Interviewer: What is the target?

Designer: A bacterial MaoC-like domain-containing protein, or possibly one domain of it. The binder is an antibody Fv. Every structure and binding effect here is inferred by computation, not observed.

Interviewer: These are the starting sequences, numbered sequentially along each chain.

Target: MSLHTERFFEDYALGETGGGRSRTVDQSDVNTFAGLTMDFHPAHVDREFAQERFGGRLVHGVLTFGLVVGLTVEYNPRAVAYGYERVRFPGPVMAGDTITATSVVTELTEHRRPGIGLVTKRYTGVNQRAETVLSCLHILAVDRRD

Antibody: VH: QVQLQESGAEVMKPGASVKISCKATGYGQTSLMTEWMKQRPGGGLEYIGEITQWQGITYYNEKFKGKATFTADTSSNTAYMQLSSLTSEDSAVYYCARDNGILDYWGQGTTLTVSS VL: DIELTQSPATLSVTPGDSVSLSCRASQSIGVALHWYQQKSHEPPRLLIKYASMLLSGIPSRFSGSGSGTDFTLSINSVETEDFGMYFCGQDKEDPRTFGGGTKLEIK

Backbone model:
Amino acid sequence: MSLHTERFFEDYALGETGGGRSRTVDQSDVNTFAGLTMDFHPAHVDREFAQERFGGRLVHGVLTFGLVVGLTVEYNPRAVAYGYERVRFPGPVMAGDTITATSVVTELTEHRRPGIGLVTKRYTGVNQRAETVLSCLHILAVDRRD
Amino acid sequence: QVQLQESGAEVMKPGASVKISCKATGYGQTSLMTEWMKQRPGGGLEYIGEITQWQGITYYNEKFKGKATFTADTSSNTAYMQLSSLTSEDSAVYYCARDNGILDYWGQGTTLTVSS
Amino acid sequence: DIELTQSPATLSVTPGDSVSLSCRASQSIGVALHWYQQKSHEPPRLLIKYASMLLSGIPSRFSGSGSGTDFTLSINSVETEDFGMYFCGQDKEDPRTFGGGTKLEIK
Repeated sequence: MSLHTERFFEDYALGETGGGRSRTVDQSDVNTFAGLTMDFHPAHVDREFAQERFGGRLVHGVLTFGLVVGLTVEYNPRAVAYGYERVRFPGPVMAGDTITATSVVTELTEHRRPGIGLVTKRYTGVNQRAETVLSCLHILAVDRRD
Repeated sequence: QVQLQESGAEVMKPGASVKISCKATGYGQTSLMTEWMKQRPGGGLEYIGEITQWQGITYYNEKFKGKATFTADTSSNTAYMQLSSLTSEDSAVYYCARDNGILDYWGQGTTLTVSS
Repeated sequence: DIELTQSPATLSVTPGDSVSLSCRASQSIGVALHWYQQKSHEPPRLLIKYASMLLSGIPSRFSGSGSGTDFTLSINSVETEDFGMYFCGQDKEDPRTFGGGTKLEIK
């Protein structure tokens, strides 16, 4: 049973899907993230403020982003993150929500450096009500087989 | 099943303003991000722009800046588009669509006729 | 802005025929191309996402192919309910843009 999925740039296909894993985000995750990042905005940590203004405590957008990346990761030792683009939060995530993440390969591009190809994936995170809460592009730098 | 219900057809005079609504209903229906499109008779679709409803953040295609204004009422799950300074060029069918990474559900369309 | 050029503008066929509709992008968009069907007096309906992925509930006679700049929507054995307009749309870059459409009509 492999712990890693070794893939070279040439092994990726346009339209290839990935992910499908889910995770519930609890207030404990939010509090830990707030402590790590120093973002203690009351929308995330003050139950009374958040309930009145948003209907519940908001999960940090970047925490949602990190979870979607983690829920779609394939543990490829030949790949590193090159960048992210167009990170958007079409809807909020509240503590207690469950996020399901999926991806699709939308672009395969040769990099100017020999031995590297760029795999672009569109990431989508949805909540338990089928509402999109995260959309972005994830660009992976992947070793070429040569 | 998600449904997007737009407000009814409008007949307007040049120079007026109109406000078109788009209400989302149904299971999984909270329209968190709404896109708006224009379609002239016999023509293709033009993207006007979008609103992230819960934040009120908008993006407008440069072609429609100053013409269209988006707002939303999150308590009623309704997005709005106002078109100002109407001319005959604004006569078209206007669609809202839910953006879930793709435009998976569309409203029925609002026909706008601007006549002198 | 990325321009999408659809051809032909009109395609006249008899039910049972197989057809292909073309969409060409002014620059590479990978597979960030989606196909919509629009029947008379109806809103567009998404048929295919990401060039080739059929949405749930769409008949298997529809298929999509292509990447980069050249894309094709194919209908194997056209049925009477398939007549109408077909649009391609891209979301690789802002603003989102659409092709001018192909009218599929009965001969």

Where is the site?

Designer: It spans strands and loops. The heavy chain covers the target's Pro90 loop and the region around Glu131. The light chain meets Leu14, Val104, Thr106 and charged residues including Arg86, Glu107 and Arg122. Each mutant is compared with the reference, the best design so far.

Interviewer: What does light Y50E do?

Designer: Predicted affinity decreases. Tyr50 in CDR-L2 lies against the target's Val104, Thr106 and Arg122, hydrogen-bonding to the arginine. The mutant has no reliable pose. Glutamate could pair with arginine, but probably cannot replace the ring's packing.

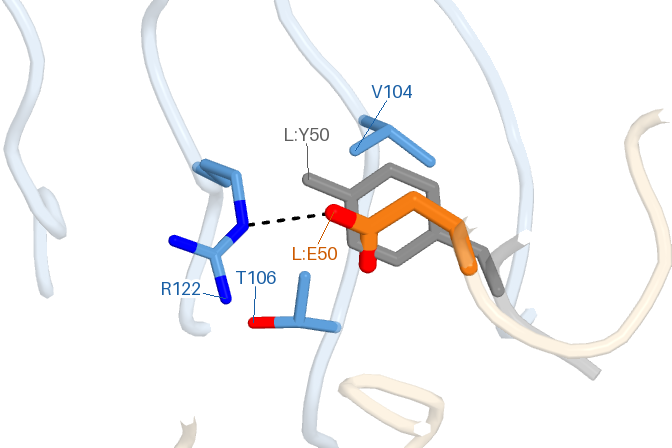
Light Y50E by target Val104, Thr106 and Arg122, with the old side chain gray, the new one orange and target residues blue. In every panel, a dashed line is a polar contact in that particular model; some don't hold up in repeat predictions, and the text doesn't count them.

Interviewer: And heavy W54F?

Designer: A predicted loss, with the placement uncertain. Trp54 in CDR-H2 packs against target Leu58, Gly91 and Pro92 and hydrogen-bonds to the backbone of Phe89 and Pro90. Phenylalanine is smaller and lacks the indole NH; either could matter.

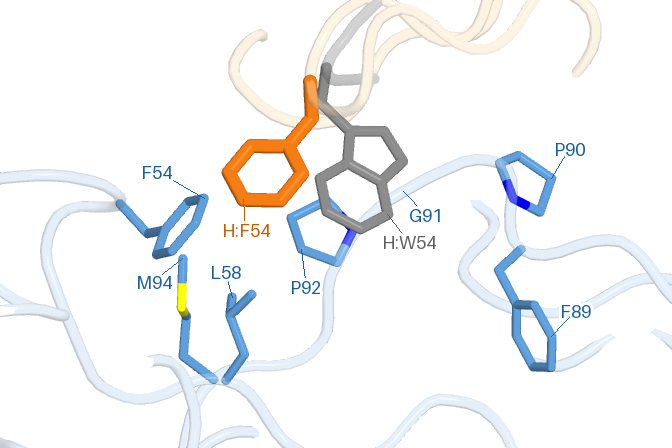
Heavy W54F near target Leu58 and Phe89 through Pro92.

Interviewer: Heavy W54H + light Y50G?

Designer: The modelled interface deteriorates, and no dependable pose emerges. Histidine offers the Pro90 loop less surface than tryptophan, while glycine removes the ring beside Val104. Their effects cannot be separated.

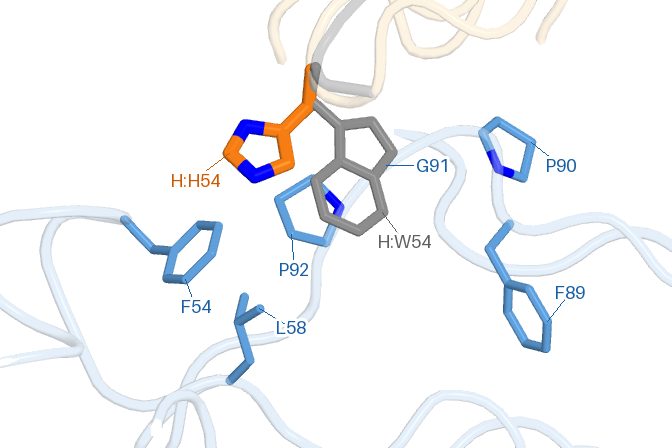
Heavy W54H, laid onto the earlier pose, near target Leu58 and Pro90.

Interviewer: What about light V31I?

Designer: A large predicted gain, making this the reference. Like valine, this CDR-L1 isoleucine touches target Leu14 and Thr106 and forms a backbone-to-backbone hydrogen bond with Thr106. Its extra carbon may fill the space better. Light Met53 shifts from Thr17 to Gly15, and heavy Thr30 and Leu32 lose some packing, though the contacts don't explain so large an effect.

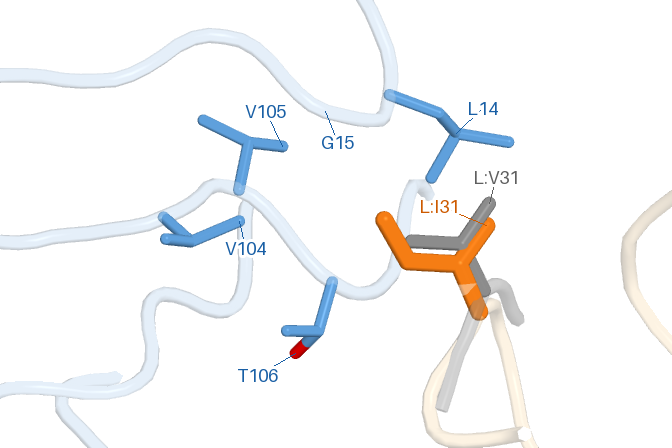
Light V31I near target Leu14 and Thr106.

Interviewer: Light G30R + I31L?

Designer: Predicted affinity decreases sharply, leaving no trustworthy pose. Gly30 only grazes target Thr106 and Glu107, so arginine may not fit, and leucine branches differently against Leu14. Either could be responsible.

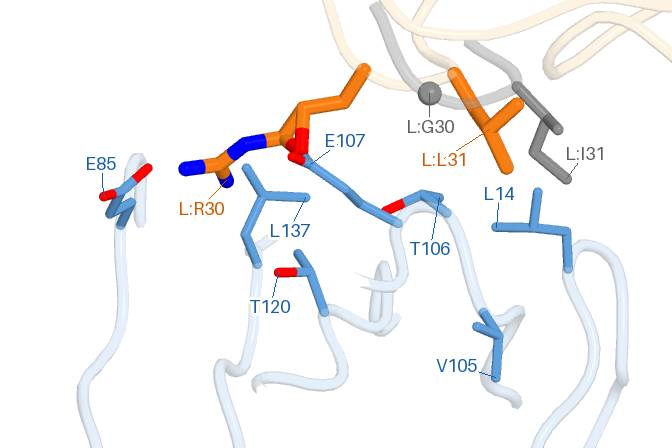
Light G30R + I31L near target Leu14, Thr106 and Glu107.

Interviewer: And light I31T alone?

Designer: Another large predicted loss, with the binder's position unresolved. Threonine is nearly valine's shape but carries a hydroxyl, which suggests that target Leu14 favors a nonpolar neighbor.

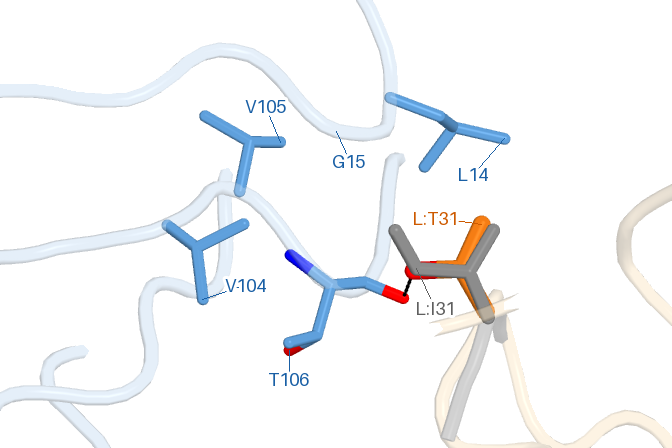
Light I31T near target Leu14 and Thr106.

Interviewer: How does light D91E fare?

Designer: Predicted affinity is about level, so the reference stays. Glutamate keeps this CDR-L3 position's salt bridge to target Arg122 and backbone hydrogen bond to Arg86. The backbone bond to Arg122 and several contacts elsewhere disappear, but retaining the charge may be enough.

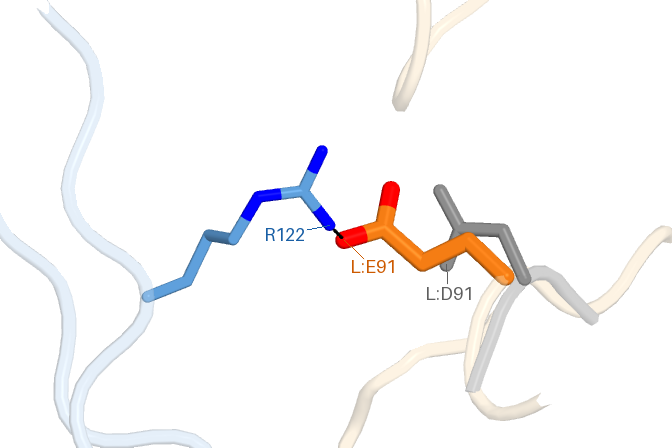
Light D91E beside target Arg122.

Interviewer: Heavy T30N + light Y50S?

Designer: The modelled interface deteriorates greatly, and the pose is in doubt. In the reference, Thr30 in CDR-H1 bonds through its backbone to target Glu131, while Tyr50 covers Val104, Thr106 and Arg122. Losing the ring fits the earlier results, but asparagine may contribute.

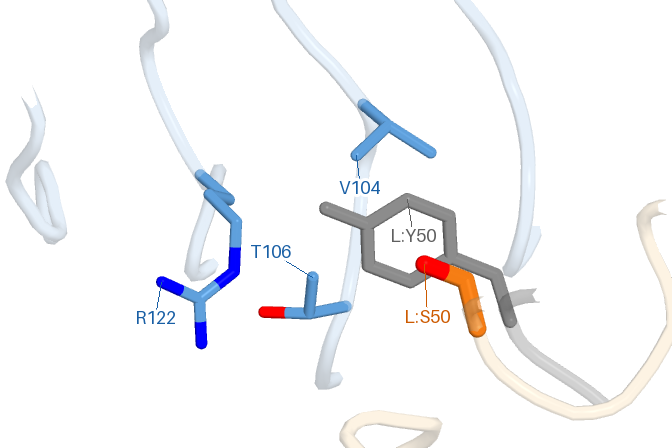
Light Y50S near target Val104, Thr106 and Arg122.

Interviewer: What happens with heavy L32G?

Designer: Predicted affinity increases, and the mutation is carried forward. Leucine and glycine both merely brush target Pro90. Light Lys92 gains packing against Glu107, while heavy Tyr27 loses contacts with Gln128 and Arg129, and heavy Asn100 a bond to Thr132. Glycine may let CDR-H1 settle more easily; the contacts offer no clear explanation.

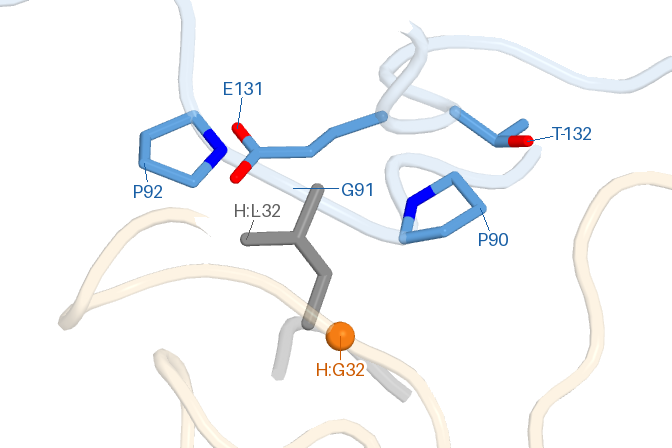
Heavy L32G near target Pro90 and Glu131.

Interviewer: Heavy Q29S + M33I?

Designer: The modelled interface improves, and both mutations enter the reference. In CDR-H1, Gln29 has no consistent target contact, whereas serine just reaches Glu131. Isoleucine rests on Pro90 as methionine does, perhaps more rigidly. Heavy Tyr27 regains Arg129, and heavy Trp54 picks up the target's Phe54. Neither mutation can take sole credit.

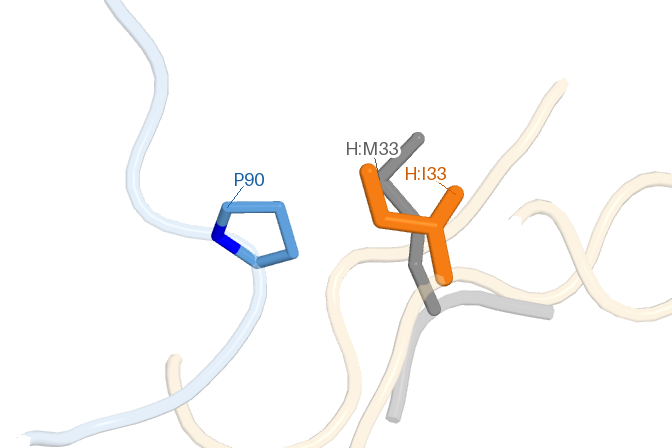
Heavy M33I beside target Pro90.

Interviewer: And heavy N100D?

Designer: A predicted loss. Asn100 in CDR-H3 hardly contacts target Thr132, whereas aspartate hydrogen-bonds to it, and light Tyr50 regains its bond to Arg122. Those additions don't account for the outcome. Placing a negative charge near target Glu131 may cost more than they return.

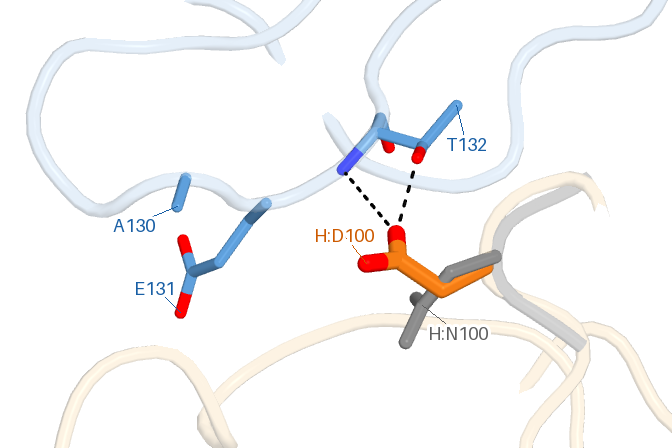
Heavy N100D near target Ala130, Glu131 and Thr132.

Interviewer: Heavy I33L + light D91E?

Designer: Predicted affinity decreases. Leucine only skims target Pro90, where isoleucine packs. Glutamate keeps the Arg122 salt bridge, while its backbone bond moves from Arg122 to Arg86. D91E alone is neutral in an earlier reference, so leucine is the likelier cause, though it is not isolated.

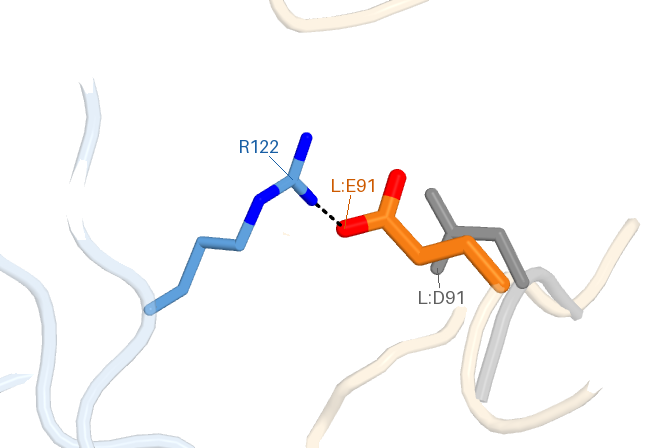
Light D91E beside target Arg122.

Interviewer: What about heavy G28T?

Designer: The modelled interface deteriorates. Gly28 in CDR-H1 lightly touches target Arg129 and Glu131. Threonine packs against Arg129, but heavy Tyr27 loses that contact and heavy Thr30 loses its hydrogen bonds to Glu131. The added side chain seems to displace useful neighbors.

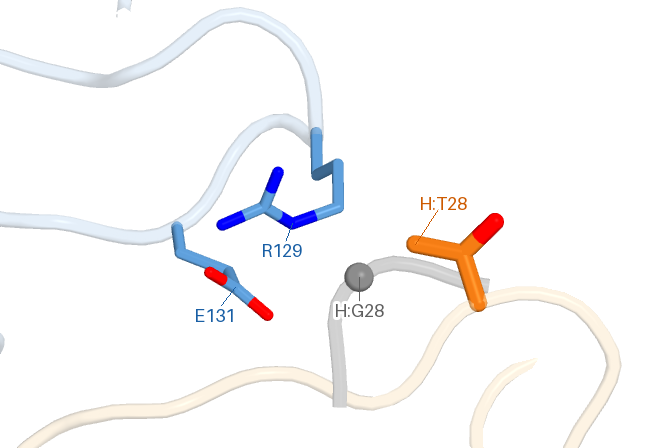
Heavy G28T near target Arg129 and Glu131.

Interviewer: Heavy S31A?

Designer: No clear change in predicted affinity, and it is not kept. Ser31 in CDR-H1 grazes target Gly91, Pro92 and Glu131. Alanine packs against Glu131, and heavy Gly32 gains a backbone bond with Pro90. The hydroxyl appears dispensable.

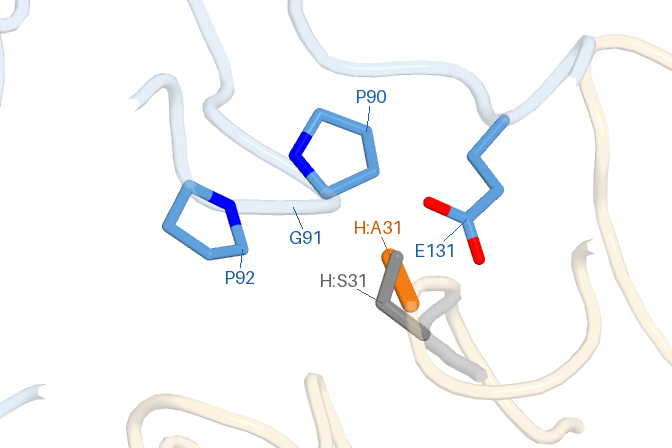
Heavy S31A near target Pro90 through Pro92 and Glu131.

Interviewer: And heavy T52I?

Designer: The modelled interface holds steady, as does the reference. Both side chains pack against target Pro90 from CDR-H2, and the bond between heavy Gly32 and Pro90 appears again. Either branched residue apparently suits the proline ring.

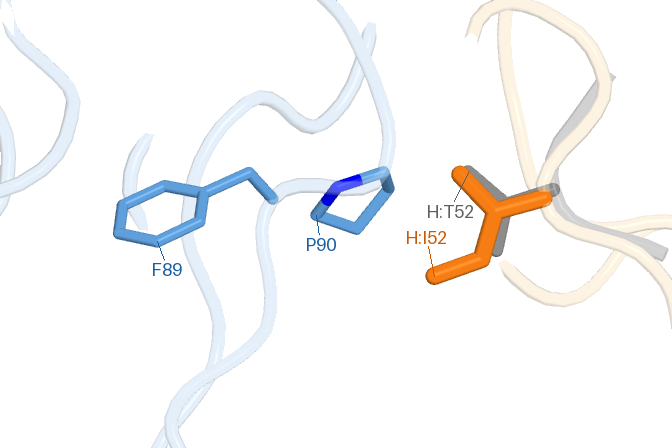
Heavy T52I near target Phe89 and Pro90.

Interviewer: Heavy T30V + S31W?

Designer: Neither a predicted gain nor a loss, so the pair is not kept. Valine gives up threonine's side-chain hydrogen bond to target Glu131 but retains the backbone one. Tryptophan packs against Gly91, Pro92 and Glu131, which serine scarcely touches, and adds a backbone bond to Glu131. Heavy Asn100 also gains one to Thr132. These changes may cancel out.

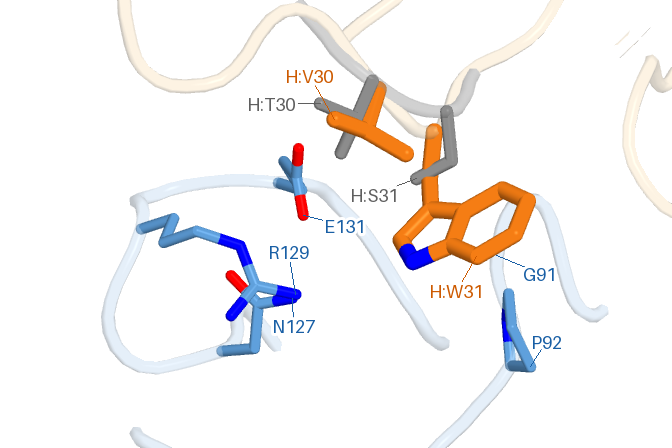
Heavy T30V + S31W near target Gly91, Pro92 and Glu131.

Interviewer: What does light D91A do?

Designer: Predicted affinity decreases. Alanine loses both the salt bridge and the backbone hydrogen bond to target Arg122, and heavy Trp54 loses contact with target Phe54. With glutamate tolerated here, the negative charge probably matters more than side-chain length.

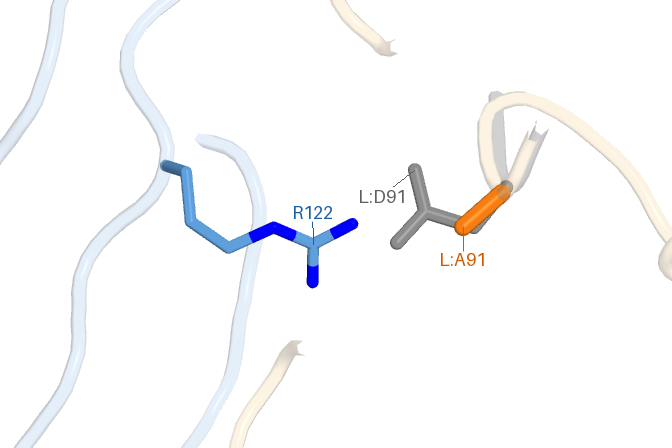
Light D91A beside target Arg122.

Interviewer: Which design comes out best?

Designer: The one carrying light V31I and heavy Q29S + L32G + M33I. It shows a large predicted gain over the start, with a confidently modelled interface.

Its sequence is: VH: QVQLQESGAEVMKPGASVKISCKATGYGSTSGITEWMKQRPGGGLEYIGEITQWQGITYYNEKFKGKATFTADTSSNTAYMQLSSLTSEDSAVYYCARDNGILDYWGQGTTLTVSS VL: DIELTQSPATLSVTPGDSVSLSCRASQSIGIALHWYQQKSHEPPRLLIKYASMLLSGIPSRFSGSGSGTDFTLSINSVETEDFGMYFCGQDKEDPRTFGGGTKLEIK

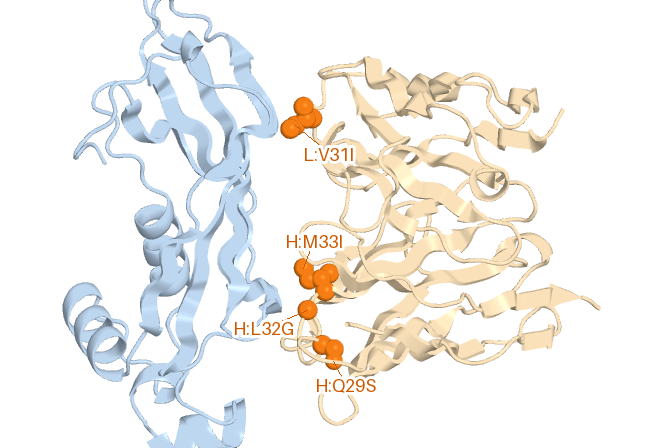
The final complex, with the target pale blue, the binder pale orange and side chains that differ from the start as orange spheres.

Interviewer: What does this target want from a binder?

Designer: On the light chain, the predictions favor isoleucine at 31 against target Leu14 and Thr106, tyrosine at 50 over Val104, Thr106 and Arg122, and an acidic residue at 91 for Arg122. Light Lys92 and Asp94 add salt bridges to Glu107 and Arg86, though neither is varied here.

On the heavy chain, they favor tryptophan at 54 against the Pro90 loop, glycine at 28 and 32, and serine at 29 together with isoleucine at 33. Positions 31 and 52 look tolerant.

They argue against replacing either aromatic anchor with something smaller, making light 31 polar, removing the charge at light 91 or putting aspartate at heavy 100. Added contacts alone do not ensure a predicted gain.